# Substitutions in an antibody Fv against an archaeal methyltransferase domain

The target is a methyltransferase small domain-containing protein from a Euryarchaeota archaeon.

Target sequence: MVFDLCAGNGILGLGALKIGSSSVVLVETDPERSRCSARNAEKMSEKVREIDTTWRQLGTHPVIQEIDEGSVIVATCHIDGPAVWTMNEAVVLMNPPFGTVIKGSDRAPIKAACAMKPRMIEIMHSRHATHLKSLVESGGYLVERRFNAEFDLPRQAEHHVSERSHTDVSVWRCVPQRSML

Starting Fv, numbered sequentially along each chain: VH: DVQLQESGPSLVKPSQTLSLTCSVTGDSVNSRSWSWIRKFPGNRLEYMGYVFNSRDIFYNPSLKSRISITRDTSKNQYYLDLNSVTTEDTATYYCANRSLGYWGQGTLVTVSA VL: DIVLTQSPATLSVTPGNSVSLSCRASQSVDDDLHWYQQKSHESPRLLIKYASIRLSGIPSRFSGSGSGTDFTLSINSVETEDFGMYFCQQRYTDPRTFGGGTKLEIK

Computed backbone of the complex, before any changes:
């Protein structure tokens, strides 16, 4: 199961579904971006559900607890604190907008991801986002690997988009501190 | 599988409120957005609106002062209320999910004195 | 409101022949155009979503194409169970709107 926190249009979570993840949960606070992600999910799956819940209740929602293979769940909710639930078998993906980060706007989603206690967190961020290491360490995670991201943008990537994707973004793979033993 | 079933009166007098119920089985009414659609004599379809939650509701502007769509999670049902009906509201009414992949069988409502 | 104009209004065809149904939008709806079949005394059935994506369980003789304002539903080798009404619908902007329909009937 993959959670895409700050999902936006859903590209990361839906990409994970396309390459073989069993199911995906897209979490987005903005209703318009959440509807965009649901529309994109409908192009890839016939098992799309939109749920009405809060961040505090999301992990215990019956639709999440009994999620079917190939499902996409779209949750429009604000991540307003650490999760009070866990998803130890989950992978968390994140692409917080680093060009619009104001007063640590990426801190709450990253802290929430660590509180879920997933088996892995992958954060797409600026290659110069040095605050990420200490932030995930405070949540019990280590940066295992960092590498440049490659984006495969459908139909619009035919001309120039791929060159900018190679230089501006890194993937920060984070694992539980105990998994190093 | 998801199944939808409309229920309510088949005959309503002008100026009254048309009230219909959609019963949902195979899914929670809380887990999707739900719609009402109607088909007039002559095969014209009209999207009436949807409900998801208190902040994500849509009503067709042609009906906005007359329409209400609500839900009851304890009964796993959602509802259509259409106020002040006229004979021009005679149609077959369908419940459906927001993507319109699941439809009820439809119920004909005639508005006549 | 976005007006969807379907043509022809009625299409008479002999089973085994192929047909194309047209839907024209009054303004661009990108790919947010969907096709439904409705047979007599039945509910509408979604055939094609997002202009060209056929739902599972829909026969491969159905296909959709187009973007922007001009859309086509194609049925290759029409079968007797295909007769009925066909509607296009846009979901690009609210209110969502339907076309007036094309009746596919036996010649």
């Amino acid at each position: 199961m993959v959670f895409d926190l700050c999902a936006g249009n859903g590209i990361l979570g839906l990409g994970a579904l396309k390459i073989g993840s069993s199911s995906v949960v897209l979490v987005e606070t903005d209703p318009e971006r959440s509807r965009c992600s649901a529309r994109n999910a409908e192009k890839m799956s016939e098992k799309v559900r939109e749920i009405d819940t809060t961040w505090r209740q999301l992990g215990t929602h019956p639709v999440i607890q009994e999620i079917d293979e190939g499902s996409v769940i779209v949750a429009t909710c604000h991540i307003d604190g650490p999760a009070v639930w866990t998803m130890n078998e989950a992978v968390v993906l994140m692409n917080p907008p680093f060009g619009t980060v104001i007063k640590g706007s990426d801190r709450a989603p990253i802290k929430a991801a660590c509180a879920m206690k997933p088996r892995m967190i992958e954060i797409m961020h600026s290659r110069h986002a040095t605050h990420l290491k200490s932030l995930v360490e405070s949540g019990g995670y280590l940066v295992e690997r960092r590498f440049n991201a490659e984006f495969d943008l459908p139909r619009q990537a035919e001309h120039h988009v791929s060159e900018r994707s190679h230089t501006d973004v890194s993937v920060w793979r984070c694992v539980p501190q105990r998994s190093m033993l | 599988d998801v199944q939808l079933q409309e229920s309510g009166p088949s005959l309503v007098k002008p100026s009254q409120t048309l009230s219909l119920t959609c019963s949902v089985t195979g899914d929670s009414v809380n887990s999707r957005s739900w719609s009402w659609i109607r088909k007039f004599p002559g095969n014209r379809l009209e999207y009436m609106g949807y409900v998801f939650n208190s902040r994500d509701i849509f009503y067709n502007p042609s009906l906005k002062s007359r329409i209400s769509i609500t839900r009851d999670t304890s009964k796993n049902q959602y509802y259509l209320d259409l106020n002040s009906v006229t004979t021009e509201d005679t149609a077959t009414y369908y419940c459906a999910n927001r993507s319109l992949g699941y439809w009820g069988q439809g119920t004909l409502v005639t508005v006549s004195a | 409101d976005i007006v969807l104009t379907q043509s022809p209004a009625t299409l008479s065809v002999t089973p085994g022949n192929s047909v194309s149904l047209s839907c024209r939008a009054s303004q661009s709806v990108d790919d947010d155009l969907h096709w439904y079949q409705q047979k007599s005394h039945e509910s509408p059935r979604l055939l094609i979503k997002y202009a060209s994506i056929r739902l599972s369980g829909i026969p491969s003789r159905f296909s959709g194409s187009g973007s922007g304002t001009d859309f086509t539903l194609s049925i290759n080798s029409v079968e007797t169970e295909d007769f009925g009404m066909y509607f296009c619908q846009q979901r690009y902007t609210d209110p969502r709107t339907f076309g007036g329909g094309t009746k596919l009937e036996i010649k």

All structures and outcomes here come from computational prediction, and none has been tested experimentally.

## Heavy S31G/D56R and light Y50R

Heavy Ser31 grazes target residues 49–51 and Val63, and heavy Asp56 forms a salt bridge with target Arg35. Light Tyr50 rests against target Arg39, Glu42 and Lys43, hydrogen bonding to the glutamate.

The mutant is predicted to bind more weakly, so the starting design remains the parent. No reliable pose emerges. Both new arginines would face positive target residues, making repulsion plausible, though the substitutions cannot be judged separately.

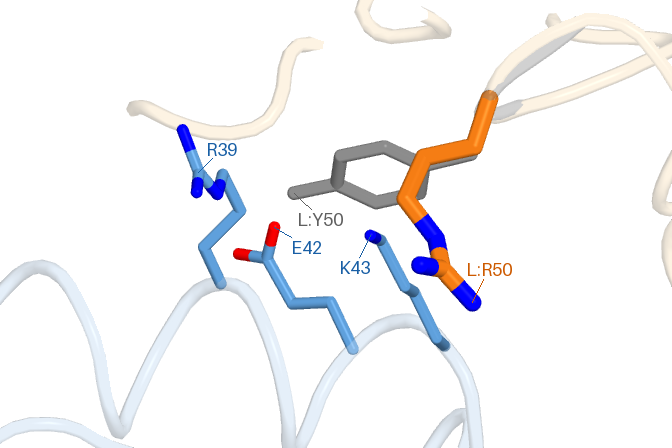
Light Y50R laid onto the parent's pose, with the old side chain in gray, the new in orange, and target Arg39, Glu42 and Lys43 in blue. In every panel, a dashed line is a polar contact in that particular model; the description keeps to bonds found in a majority of the models.

## Heavy S33T/F52N

Heavy Ser33 has no steady contact with the target, while heavy Phe52 lies against a target strand at Glu50, Ile51 and Asp52.

Predicted binding tightens, and this mutant becomes the parent. Thr33 and Asn52 each only brush target Glu50, so the contacts do not explain the gain.

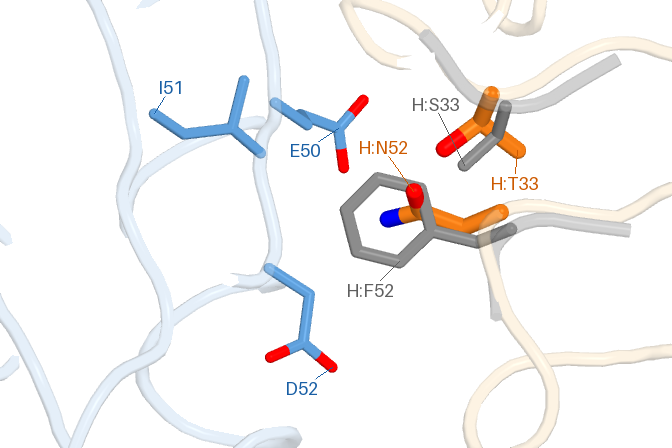
Heavy S33T/F52N beside target Glu50, Ile51 and Asp52.

## Heavy D56Q

This substitution puts a neutral amide in place of the CDR-H2 carboxylate that pairs with target Arg35.

The mutant is predicted to bind much more weakly and is dropped. The model cannot place it with confidence. Glutamine can still hydrogen bond, which suggests that Arg35 needs the negative charge, the shorter reach of aspartate, or both.

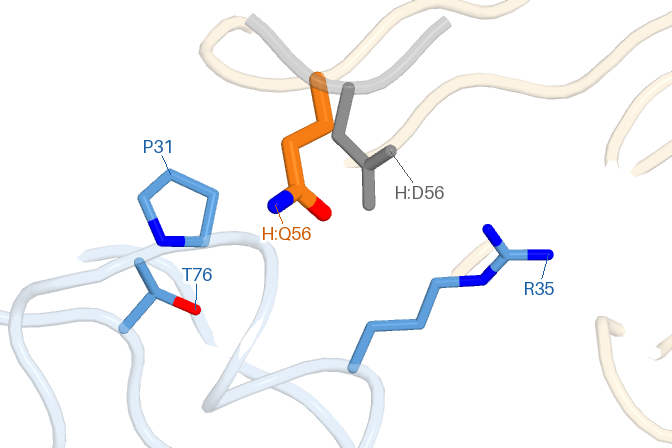
Heavy D56Q near target Pro31, Arg35 and Thr76.

## Heavy S31N/N52F and light R96Y

Heavy Ser31 makes a backbone-to-backbone hydrogen bond with target Glu50, which heavy Asn52 hardly reaches. Light Arg96 has no lasting target contact.

Together, the substitutions are predicted to bind more tightly, and all three carry forward. Asn31 keeps the backbone bond and adds packing against target Ile51 and Val63. The restored Phe52 covers target residues 50–52 and Thr76, while light Tyr96 makes no steady contact. Elsewhere, heavy Tyr50 engages target Arg35, and light Lys49 bonds to the backbone of target Ser45. Broader packing may explain the gain, but no single substitution can take the credit.

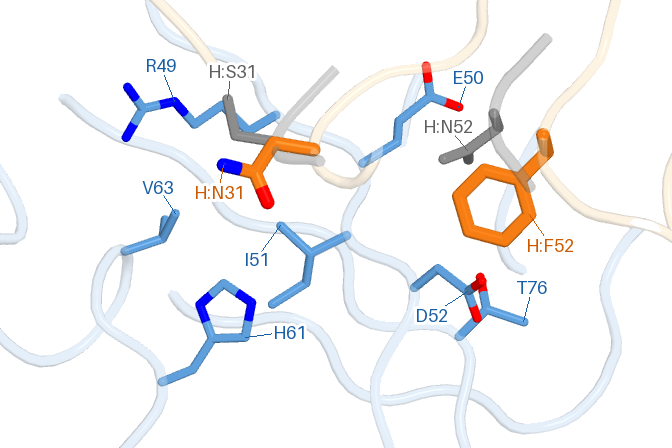
Heavy S31N/N52F with target residues 49–52, Val63 and Thr76.

## Heavy D27G/D56A

Each aspartate holds a salt bridge: heavy Asp27 with target Arg49, and heavy Asp56 with target Arg35.

Predicted binding falls sharply, and the parent stays. There is no dependable pose. Losing Asp56 could be enough, given the D56Q result, so the importance of Asp27 remains unresolved.

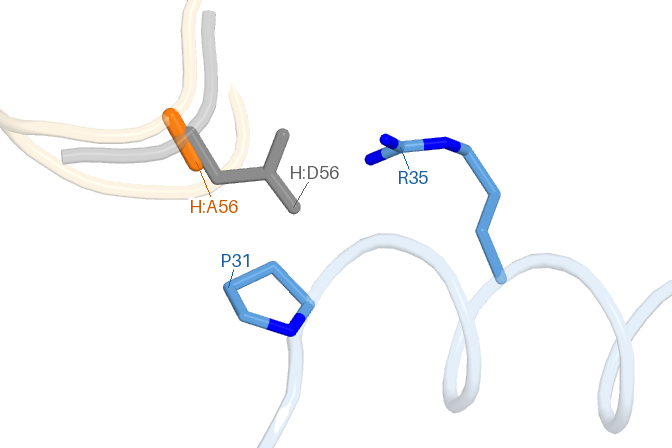
Heavy D56A laid onto the parent's pose near target Pro31 and Arg35.

## Heavy N30P/N31D/N53G

Heavy Asn30 and Asn31 make backbone-to-backbone hydrogen bonds with target Asp52 and Glu50, respectively. Asn31 also touches target Ile51 and Val63, and heavy Asn53 packs against and hydrogen bonds to target Asp52.

This mutant is predicted to bind far more weakly and is set aside. All three new residues only skim the strand. Heavy Tyr50 loses target Arg35, although heavy Arg55 gains a salt bridge with target Asp52. The pairing along the strand probably suffers in several ways: proline has no backbone NH to donate, aspartate brings negative charge toward an acidic stretch, and glycine has no side chain to pack.

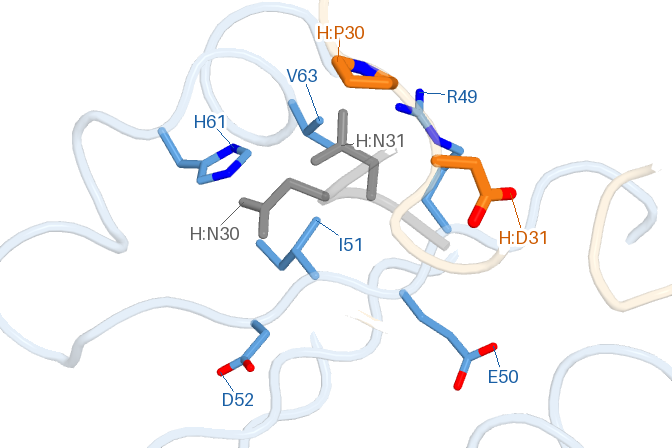
Heavy N30P/N31D alongside target residues 49–52 and Val63.

## Heavy N31S/R32Y/T33S

Heavy Asn31 and Arg32 both bond to target Glu50 through the backbone, and heavy Thr33 also hydrogen bonds to that residue. Arg32 reaches the backbone of target Val48 but sits close to the like charge of target Arg49.

Predicted binding is essentially unchanged, so the parent is kept. The Glu50 bonds survive, and Ser31 and Tyr32 both pack on Arg49. Position 31 loses its packing on target Ile51 and Val63, and heavy Tyr50 no longer packs on target Arg35, while light Leu55 meets target Glu46. Gains and losses may be cancelling.

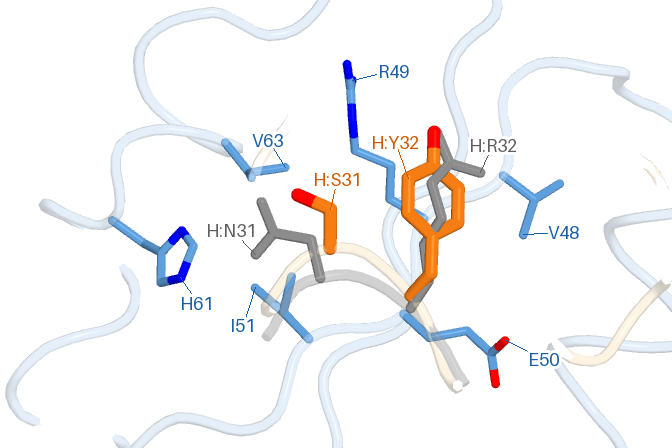
Heavy N31S/R32Y with target residues 48–51 and Val63.

## Light Y50L

Light Tyr50, in CDR-L2, lies against a target helix at Arg39, Glu42 and Lys43. It hydrogen bonds to Glu42 and to the backbone of Arg39.

With leucine here, the Fv is predicted to bind much more weakly, and tyrosine stays. The mutant has no trustworthy pose. Leucine is hydrophobic but offers neither a flat ring nor a hydroxyl, and this site probably uses both.

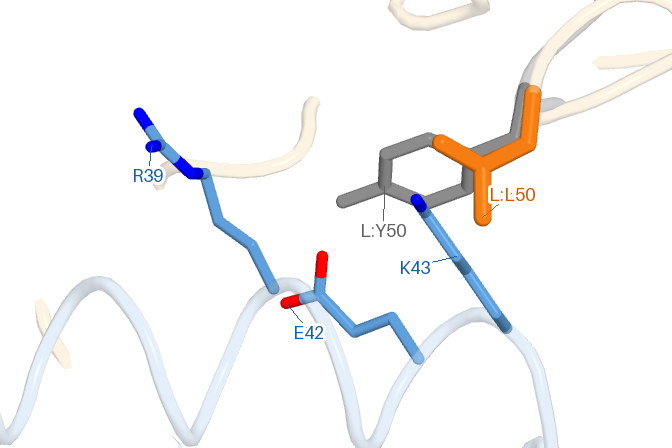
Light Y50L laid onto the parent's pose at target Arg39, Glu42 and Lys43.

## Heavy R32Y

Here heavy Arg32 changes alone. It bonds to the backbones of target Val48 and Glu50, with its charge near target Arg49.

The mutant is predicted to bind more tightly and becomes the parent. Tyr32 gives up the Val48 bond, keeps the Glu50 bond and packs on Arg49, as heavy Asn31 now does too. Trading repulsion for a ring that can lie against arginine likely helps. By comparison, the two serines in N31S/R32Y/T33S appear to have offset this benefit.

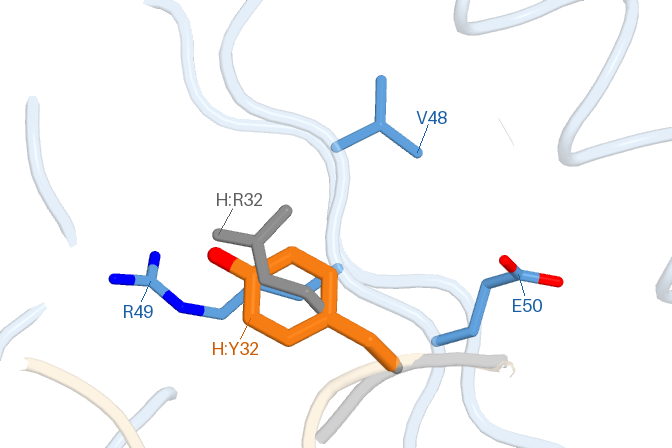
Heavy R32Y beside target Val48, Arg49 and Glu50.

## Light D32G

In this parent, light Asp32 of CDR-L1 makes only a marginal contact with target Arg39.

The mutant is predicted to bind about as well as the parent and is not adopted. Glycine makes no steady contact, suggesting that the aspartate contributes little in this setting.

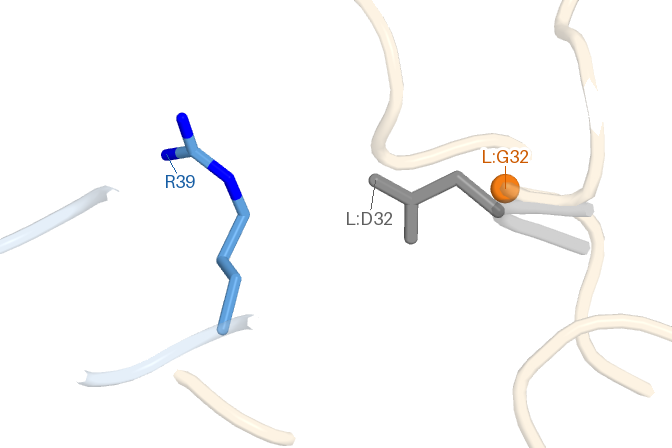
Light D32G near target Arg39.

## Heavy R98Y

Heavy Arg98, in CDR-H3, forms salt bridges with target Glu42 and Glu50.

The model predicts tighter binding, and Tyr98 joins the parent. Its ring packs against target Arg35 and Arg39, and it hydrogen bonds to Arg39. Heavy Thr33 now packs on and bonds to Arg35, while heavy Tyr50 loses its packing there. Heavy Arg55 also meets target Pro31. A neutral aromatic seems to suit the space beside two arginines well enough to outweigh two lost salt bridges.

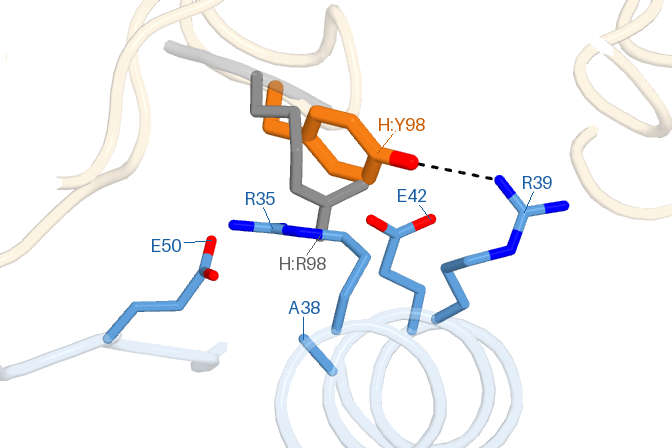
Heavy R98Y among target Arg35, Arg39, Glu42 and Glu50.

## Heavy N31S/T33S and light Y92E

Heavy Asn31 packs on target Arg49 and pairs with the Glu50 backbone. Heavy Thr33 hydrogen bonds to target Arg35 and Glu50 and packs on the arginine. Light Tyr92 just grazes target Arg39.

Predicted binding is far weaker, leaving the parent in place. No convincing pose is found. The serines may again cost some packing, but their effect cannot be separated from that of Y92E.

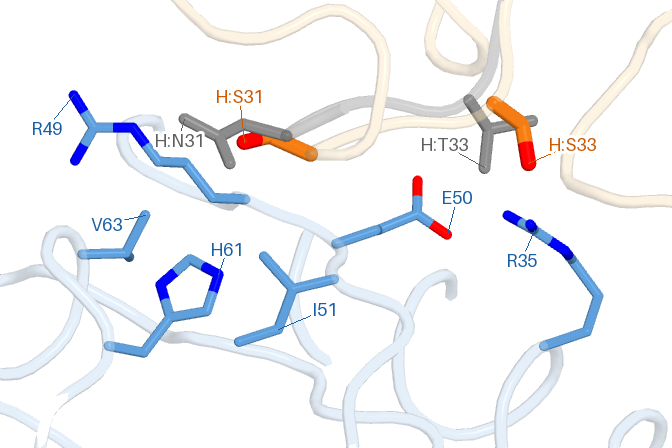
Heavy N31S/T33S laid onto the parent's pose near target Arg35, Arg49 and Glu50.

## Heavy Y50M

Heavy Tyr50, in CDR-H2, now has only a faint contact with target Arg35.

The methionine mutant is predicted to bind much more weakly and is discarded. Its placement is uncertain, and so slight a contact does not explain the loss. The ring may support neighboring binder residues.

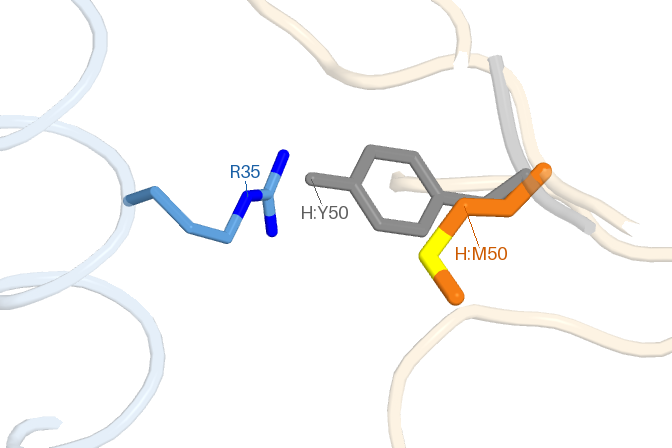
Heavy Y50M laid onto the parent's pose beside target Arg35.

## Light D32Y

In the current parent, light Asp32 forms a salt bridge with target Arg39.

Tyrosine weakens predicted binding, so the aspartate is retained. The new ring only brushes target Arg39 and Lys43. Since glycine was tolerated earlier, the cost may come from awkward bulk, or from losing a salt bridge that the earlier parent lacked.

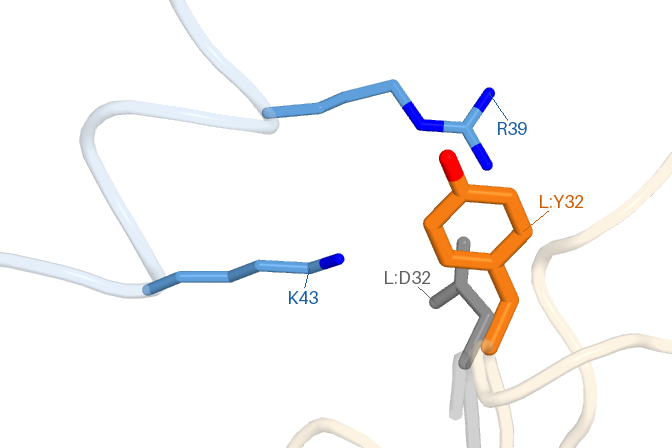
Light D32Y near target Arg39 and Lys43.

## Heavy T33Y

Heavy Thr33 links target Arg35 and Glu50 through hydrogen bonds and also packs against Arg35.

The mutant is predicted to bind far more weakly and is not kept. It yields no reliable pose. A position that accommodates serine or threonine is probably too cramped for tyrosine.

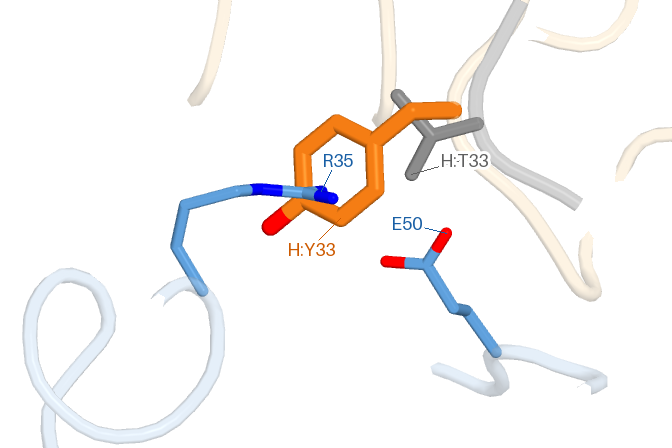
Heavy T33Y laid onto the parent's pose at target Arg35 and Glu50.

## The resulting Fv

The best design overall carries heavy S31N/R32Y/S33T/R98Y and light R96Y, with heavy Phe52 back in place. It is predicted to bind much more tightly than the starting Fv, and its interface is modelled with confidence.

Final sequence: VH: DVQLQESGPSLVKPSQTLSLTCSVTGDSVNNYTWSWIRKFPGNRLEYMGYVFNSRDIFYNPSLKSRISITRDTSKNQYYLDLNSVTTEDTATYYCANYSLGYWGQGTLVTVSA VL: DIVLTQSPATLSVTPGNSVSLSCRASQSVDDDLHWYQQKSHESPRLLIKYASIRLSGIPSRFSGSGSGTDFTLSINSVETEDFGMYFCQQRYTDPYTFGGGTKLEIK

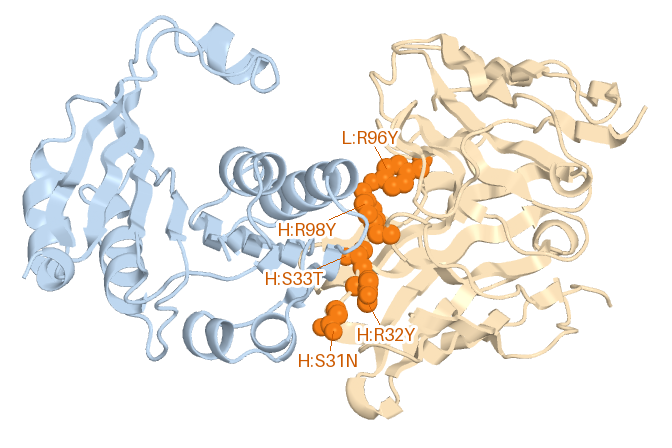
The final complex, with the target in pale blue, the binder in pale orange and side chains that differ from the start as orange spheres.

## What this target wants from a binder

Along the target strand at residues 49–52, the predictions favor backbone hydrogen bonds from heavy positions 31 and 32, with tyrosine at 32 against target Arg49. The best design keeps asparagine at heavy 31 and a small threonine at heavy 33, which links the strand to target Arg35. Heavy Phe52 and Asn53 cover the strand further along, though neither is tested alone.

On the target helix spanning Arg35 to Lys43, they favor aspartate at heavy 56 and tyrosines at heavy 98 and light 50. Light Asp31, Asp32 and Arg91 add salt bridges to target Lys43, Arg39 and Glu42, respectively. Heavy Tyr50 is also preferred to methionine despite its slight contact.

The predictions argue against positive side chains beside the target's arginines, removing the charge at heavy 56, and disturbing the CDR-H1 backbone pairing. Tyrosine is favored where it can lie against an arginine, but not at heavy 33 or light 32, where smaller residues fare better.